The target is probable prefoldin subunit 6: MVEEIQNKIQLEVDKYKAVQKDYHKALTQRQQLDGQLNENTAVKQELDLLQANAEVFKLIGPVLVKQDVEDAKQNVAKRMDYIRSELKRIDDMITSLDKKQDTHRETISKLQQQFQQIQPKN

The starting minibinder: MSRIRIFPGGSGRGFKIEVEESREIAEKLIPRLIVLAQKFKLDMLVIENPDDESGVPFKIYLYLDEDSSEEEIEEVRERLEIIKEIVEELQ

In silico complex, binder last:
């Protein structure tokens, strides 16, 4: 009984640490995606301000190739939409992982209380 | 006064380069940036807006891929600063 409670505590602590690792990884990924969205937003704003005599070039292999400005705008907008969908997926994951951390933390607390209750008092 | 300004991108994996008021500077800068982009497999976008209201007719965007290490990002940044110095010395 005492050994079983100690084993349950260790198992739950290991699960908690695994969830905590995933939570921090998700936070890092979110920050990277948010930075990418900000960068693409700045490029899109620049493209939207271009005047009629402006030109856009993309490096393809060793050569700068002129791009249709409207195609360039559409490509940036598509990338922004992709990043927004990834941000939503990551935000949902962070919420789920946060709830899992709380659950593991509560289980550990309850098991620690059970362990103390079966110890001889002095 | 510096006519070439280098800014980090919002993702930390890219750079924005502004060239003020000189096609001559941009014409010396761009070929060197192409060589850099080929070496490090960077995506490169050049926007030329002659009537830019802020007086910056050339804006160049360089992007490293998602698999790039922080060491690679720093090496690209260092090489960009060297390229800037070389081009500005030619003026």
């Amino acid at each position: 009984m005492v050994e079983e409670i100690q084993n349950k505590i260790q198992l739950e602590v290991d699960k908690y640490k695994a969830v905590q690792k995933d939570y921090h990884k998700a936070l890092t990924q979110r920050q990277q995606l948010d930075g990418q969205l900000n960068e693409n937003t700045a490029v899109k704003q620049e493209l939207d301000l271009l005047q009629a005599n402006a030109e856009v070039f993309k490096l393809i292999g060793p050569v700068l190739v002129k791009q249709d400005v409207e195609d360039a705008k559409q490509n940036v907008a598509k990338r922004m939409d992709y990043i927004r969908s990834e941000l939503k997926r990551i935000d949902d994951m962070i919420t789920s992982l946060d709830k899992k951390q709380d659950t593991h933390r509560e289980t550990i607390s309850k098991l620690q209380q059970q362990f103390q209750q079966i110890q001889p008092k002095n | 006064m510096s006519r070439i300004r280098i800014f980090p991108g919002g993702s930390g994996r890219g750079f924005k380069i502004e060239v003020e008021e000189s096609r001559e500077i941009a014409e010396k800068l761009i070929p060197r940036l192409i060589v850099l982009a080929q070496k490090f497999k960077l995506d490169m976008l050049v926007i030329e807006n002659p009537d830019d209201e802020s007086g910056v007719p050339f804006k160049i965007y360089l992007y490293l891929d998602e698999d790039s290490s922080e060491e690679e990002i720093e090496e690209v940044r260092e090489r960009l600063e060297i390229i800037k110095e070389i081009v500005e010395e030619l003026q």

All structures and binding outcomes here are predictions, with no experiment behind them.

Problem: Binder Lys59 lies against target Glu46 and forms a salt bridge with it. Would K59F hurt binding?

Solution: Yes, it's predicted to hurt, so Lys59 stays. Phenylalanine still touches Glu46 but cannot pair with its charge, which probably explains the loss. A new salt bridge from binder Lys16 to that glutamate apparently doesn't compensate.

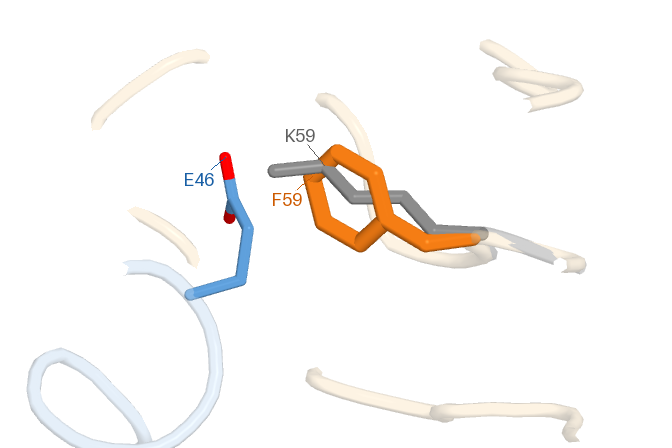
K59F beside target Glu46, with the old side chain gray, the new one orange and target residues blue. Throughout, dashed lines are the polar contacts of just the one model drawn; a bond that most other predictions lack is treated as absent in the text.

Problem: Binder Glu66, in a loop, only grazes target Gln36. Does E66K give the target a stronger partner?

Solution: No, a predicted equivalent, and it isn't kept. The lysine finds no lasting contact, so charge here probably matters little.

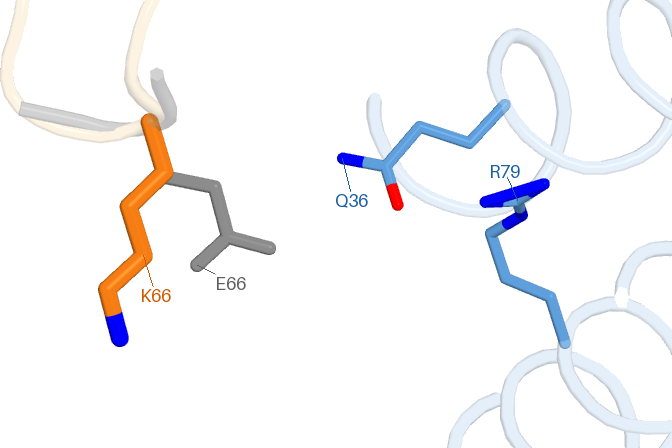
E66K with target Gln36 and Arg79.

Problem: In another binder loop, Asn49 rests on target Leu50 and Ala54, while Asp52 sits near the like-charged target Glu46. Does N49K+D52Q bind more tightly or more loosely than the working design?

Solution: More loosely, the prediction says, so it is dropped. Neither new residue holds onto the target, and binder Val46, Ile47 and Asp51 each lose a contact. That may outweigh any relief from charge repulsion, though neither mutation can be blamed alone.

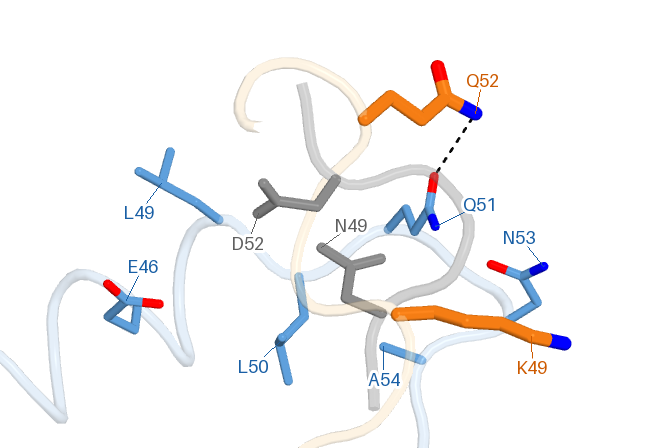
N49K+D52Q with target Glu46, Leu50, Gln51, Asn53 and Ala54.

Problem: Near Asn49 and its packing, binder Asp51 hydrogen-bonds to target Asn53. Is N49I+D51Y expected to enhance or reduce affinity?

Solution: It is expected to reduce it, and is set aside. Both replacements merely brush the target's loop. Despite new binder contacts with target Glu39 and Glu46, this greasier pair seems a poor substitute.

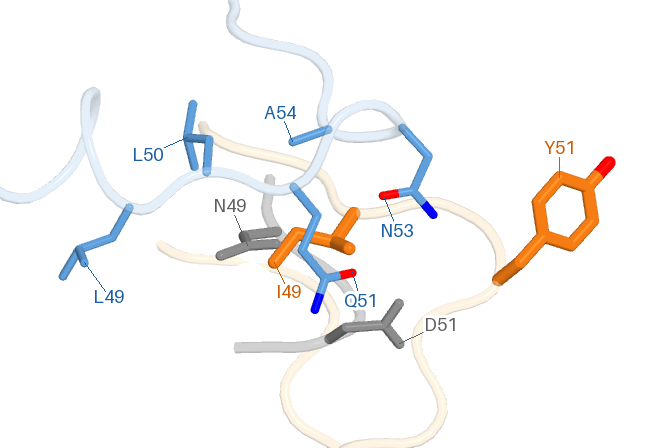
N49I+D51Y with target Leu50, Gln51, Asn53 and Ala54.

Problem: Gln38, on the binder's first helix, leans on target Pro62. Would Q38V hurt how the binder sticks?

Solution: No, the prediction shows no real effect, and Gln38 stays. Valine still meets Pro62, now joined by binder Ile34, so a smaller side chain seems sufficient.

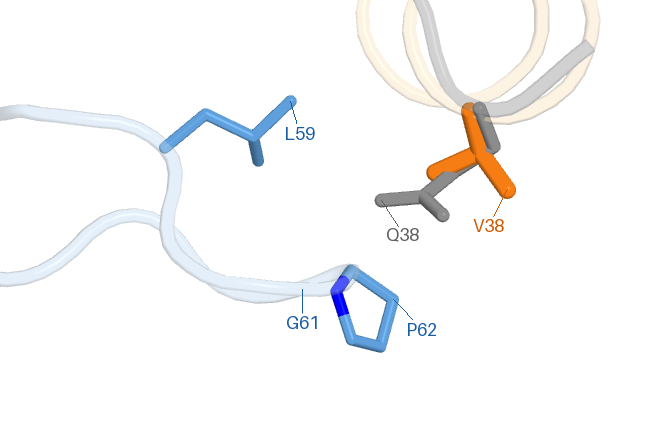
Q38V with target Leu59, Gly61 and Pro62.

Problem: Glu48, on the binder's third strand, pairs backbones with target Glu55 despite their like charges, and binder Asn49 touches target Leu50 and Ala54. Does E48N+N49Q make a stronger partner?

Solution: No, it is computed to be equivalent and isn't adopted. Asn48 keeps the backbone pairing and adds a hydrogen bond to Glu55, while Gln49 hydrogen-bonds to target Gln51 and Asn53. These gains may simply offset the lost packing.

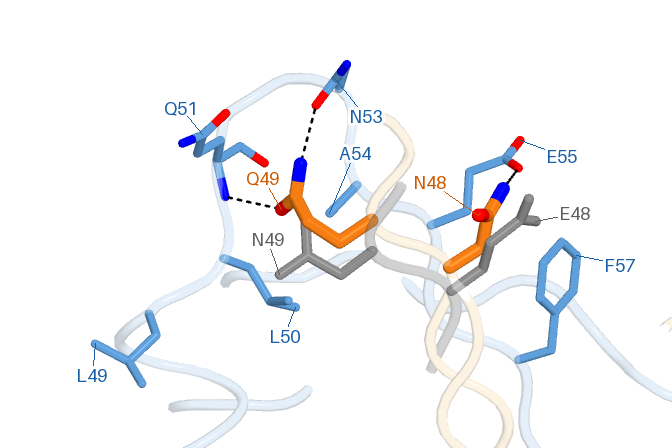
E48N+N49Q with target Leu50, Gln51, Asn53, Ala54 and Glu55.

Problem: Gly14, on the binder's second strand, has no stable target contact. Does G14A bind more tightly or more loosely?

Solution: More tightly, by prediction, and it becomes the working design. Alanine only skims target Glu39, and binder Tyr63 loses its contact there, so the contacts don't explain the gain. Replacing a flexible glycine may steady the strand.

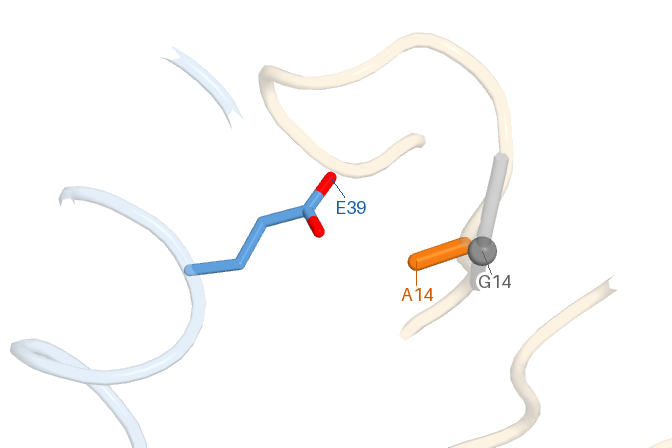
G14A with target Glu39.

Problem: Binder Gly10, in a loop, hydrogen-bonds through its backbone to target Glu39, while Pro31 in the binder's first helix makes no lasting contact. Is G10P+P31A expected to raise or lower affinity?

Solution: It is expected to raise it, and both mutations carry forward. Pro10 trades the hydrogen bond for packing against target Gly35 and Glu39, and Ala31 stays off the interface. Proline may stiffen the loop while alanine favors the helix, but their contributions can't be separated.

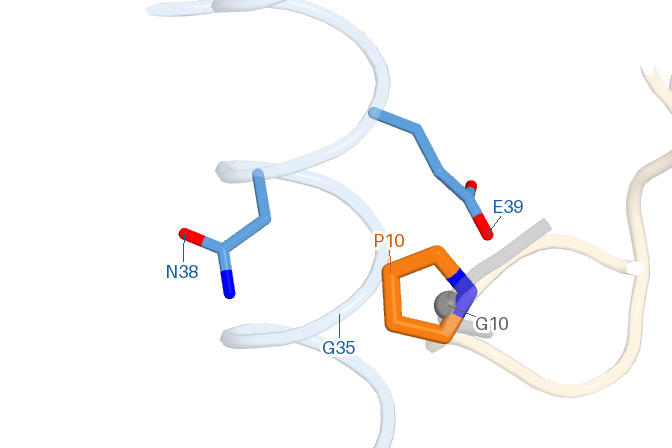
G10P with target Gly35, Asn38 and Glu39.

Problem: Binder Val46, in the third strand, pairs backbones with target Phe57 and nestles against it and Leu64. Binder Asn49 still rests on target Leu50 and Ala54. Would V46P+N49L hurt binding?

Solution: Yes, it's predicted to hurt badly, and is discarded. The binder shifts, putting Pro46 on target Ala72 and Leu49 on target Phe57, and binder Met44 loses its backbone bond to target Leu59. Proline lacks the amide hydrogen used in strand pairing, a plausible cause, though N49L may contribute.

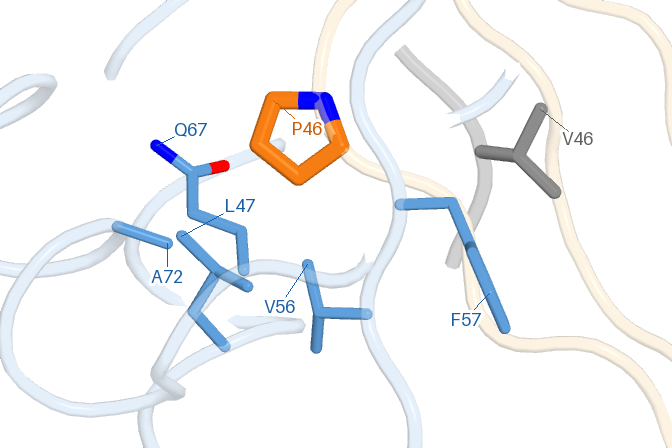
V46P, with the old binder laid onto the new pose, and target Leu47, Val56, Phe57, Gln67 and Ala72.

Problem: N49D alone puts a negative charge where the binder meets target Leu50 and Ala54. Does that give a stronger partner?

Solution: No, a modelled equal, so Asn49 stays. Aspartate keeps both contacts and adds packing and a hydrogen bond at target Gln51. Its close match to asparagine's shape probably preserves the fit.

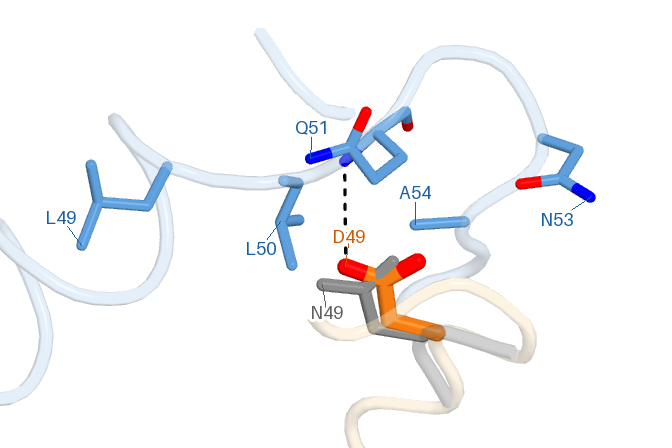
N49D with target Leu50, Gln51, Asn53 and Ala54.

Problem: On the binder's third strand, Asp43 has no regular target partner, and Glu48 pairs with target Glu55. Does D43E+E48D bind more tightly or more loosely?

Solution: Neither; it is predicted to bind about as well, and isn't kept. The longer Glu43 reaches target Arg79, while Asp48 retains both the backbone bond and the like-charge encounter. The new salt bridge may be too exposed to water to add much.

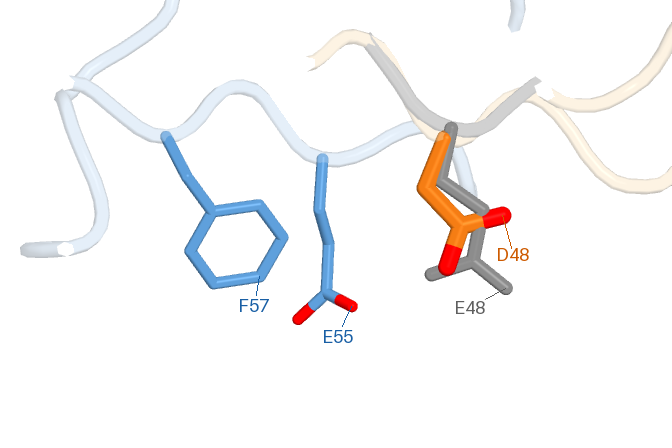
E48D with target Glu55 and Phe57.

Problem: Binder Gly9, in the loop beside Pro10, lightly touches target Glu39. Is G9H expected to enhance or reduce affinity?

Solution: It is expected to reduce it sharply, so Gly9 stays. Histidine presses against target Asn38 and Glu39, but binder Pro10 loses its packing and binder Ser11 leaves target Gln36. The bulky ring probably pushes the loop out of position.

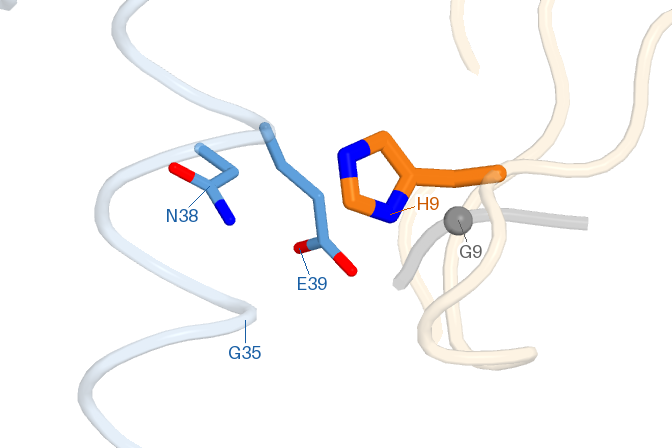
G9H with target Gly35, Asn38 and Glu39.

Problem: Binder Asp43 remains without a target contact, and binder Asp51 hydrogen-bonds to target Asn53. Would D43E+D51G hurt binding?

Solution: No, no real effect is predicted, and the working design stands. Glu43 again bridges to target Arg79, while Gly51 gives up the hydrogen bond and just brushes target Gln51. Either both interactions are minor or the changes cancel.

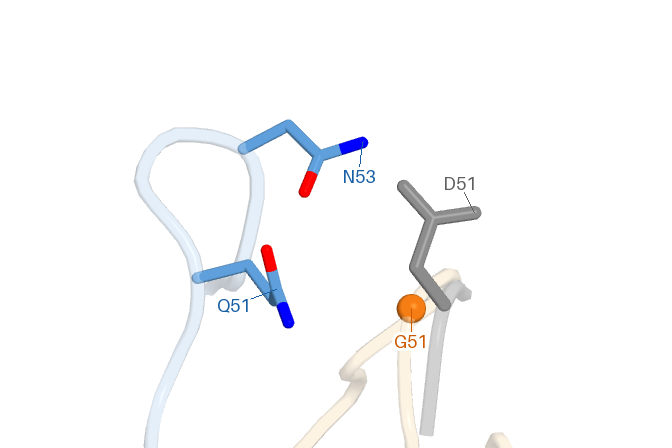
D51G with target Gln51 and Asn53.

Problem: Binder Ala14 skims target Glu39, and Leu45 in the binder's third strand sits on target Val56. Does A14G+L45M make a stronger partner?

Solution: No, it is predicted to be weaker and is dropped. Gly14 still grazes Glu39 and Met45 reaches target Val43 as well as Val56, but binder Val46 and Ile47 lose some packing. Undoing the favorable G14A likely contributes; methionine's own effect is unknown.

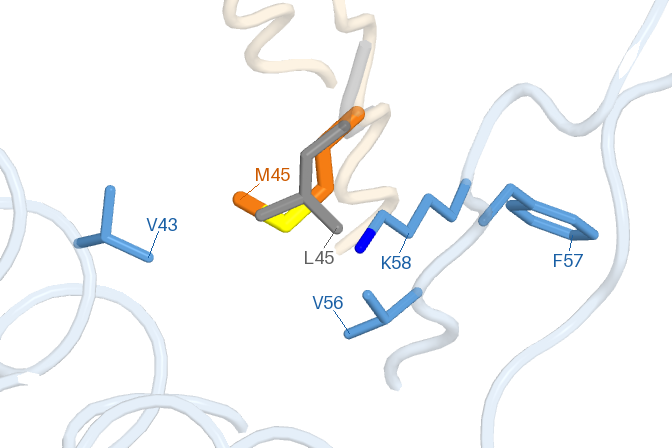
L45M with target Val43, Val56, Phe57 and Lys58.

Problem: E48D alone shortens the binder's acidic side chain beside target Glu55, its backbone partner. Is binding tighter or looser?

Solution: Neither, by prediction, and Glu48 stays. The backbone bond and the like charges both persist. Every variant here keeps that bond, suggesting it matters more than the side chain.

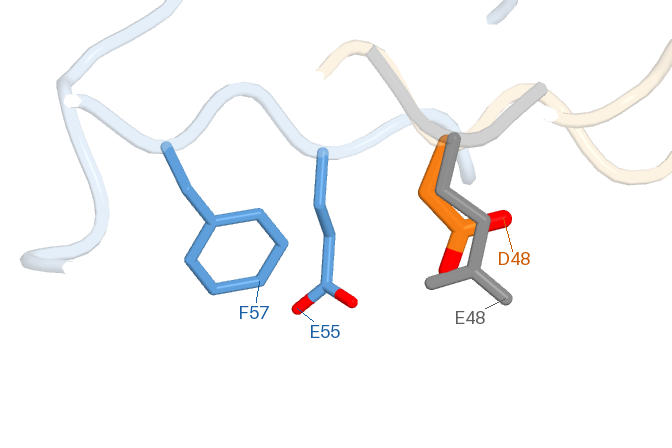
E48D with target Glu55 and Phe57.

Problem: Binder Arg13, in a loop, makes glancing contact with target Gln32. Is R13K expected to raise or lower affinity?

Solution: It is expected to do neither, so Arg13 stays. Lysine settles more fully against Gln32, but exchanging one long, positive side chain for another seems to change little.

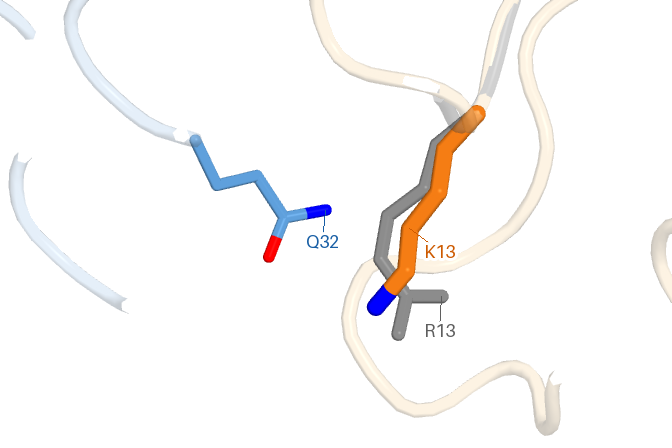
R13K with target Gln32.

The best design carries G10P+G14A+P31A, has a confidently modelled interface, and is predicted to bind far better than the start: MSRIRIFPGPSGRAFKIEVEESREIAEKLIARLIVLAQKFKLDMLVIENPDDESGVPFKIYLYLDEDSSEEEIEEVRERLEIIKEIVEELQ

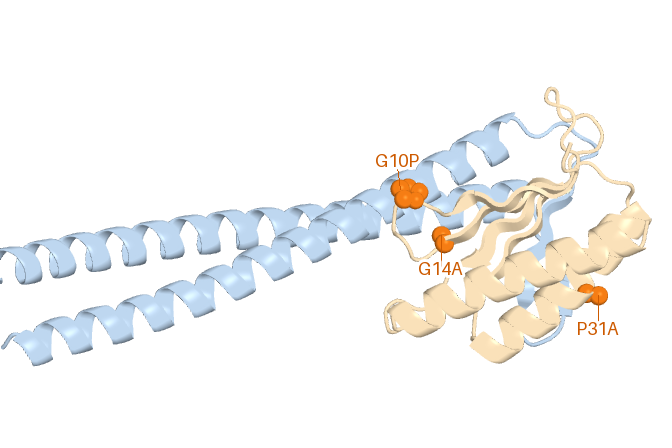
The final complex, with the target pale blue, the binder pale orange and side chains that differ from the start as orange spheres.

The predictions favor a binder that pairs a strand with the target's own, joining the backbones of binder Met44, Val46 and Glu48 to target Leu59, Phe57 and Glu55. Hydrophobic side chains at binder positions 34 and 44 through 47 pack around that seam, and binder Tyr61 covers target Val43. Binder position 59 favors lysine's positive charge opposite target Glu46, and position 49 accommodates asparagine, aspartate or, alongside E48N, glutamine.

Near target Glu39, the favored binder keeps a tiny Gly9 and has compact, less flexible residues at 10 and 14, with Pro10 accompanied by Ala31 in the helix. Binder positions 13, 38, 43, 48 and 66 tolerate the substitutions tried. The predictions argue against bulk at position 9, glycine at 14 and losing the charge at 59. From paired mutations only, they also caution against proline within the pairing strand and lysine or hydrophobic residues at 49.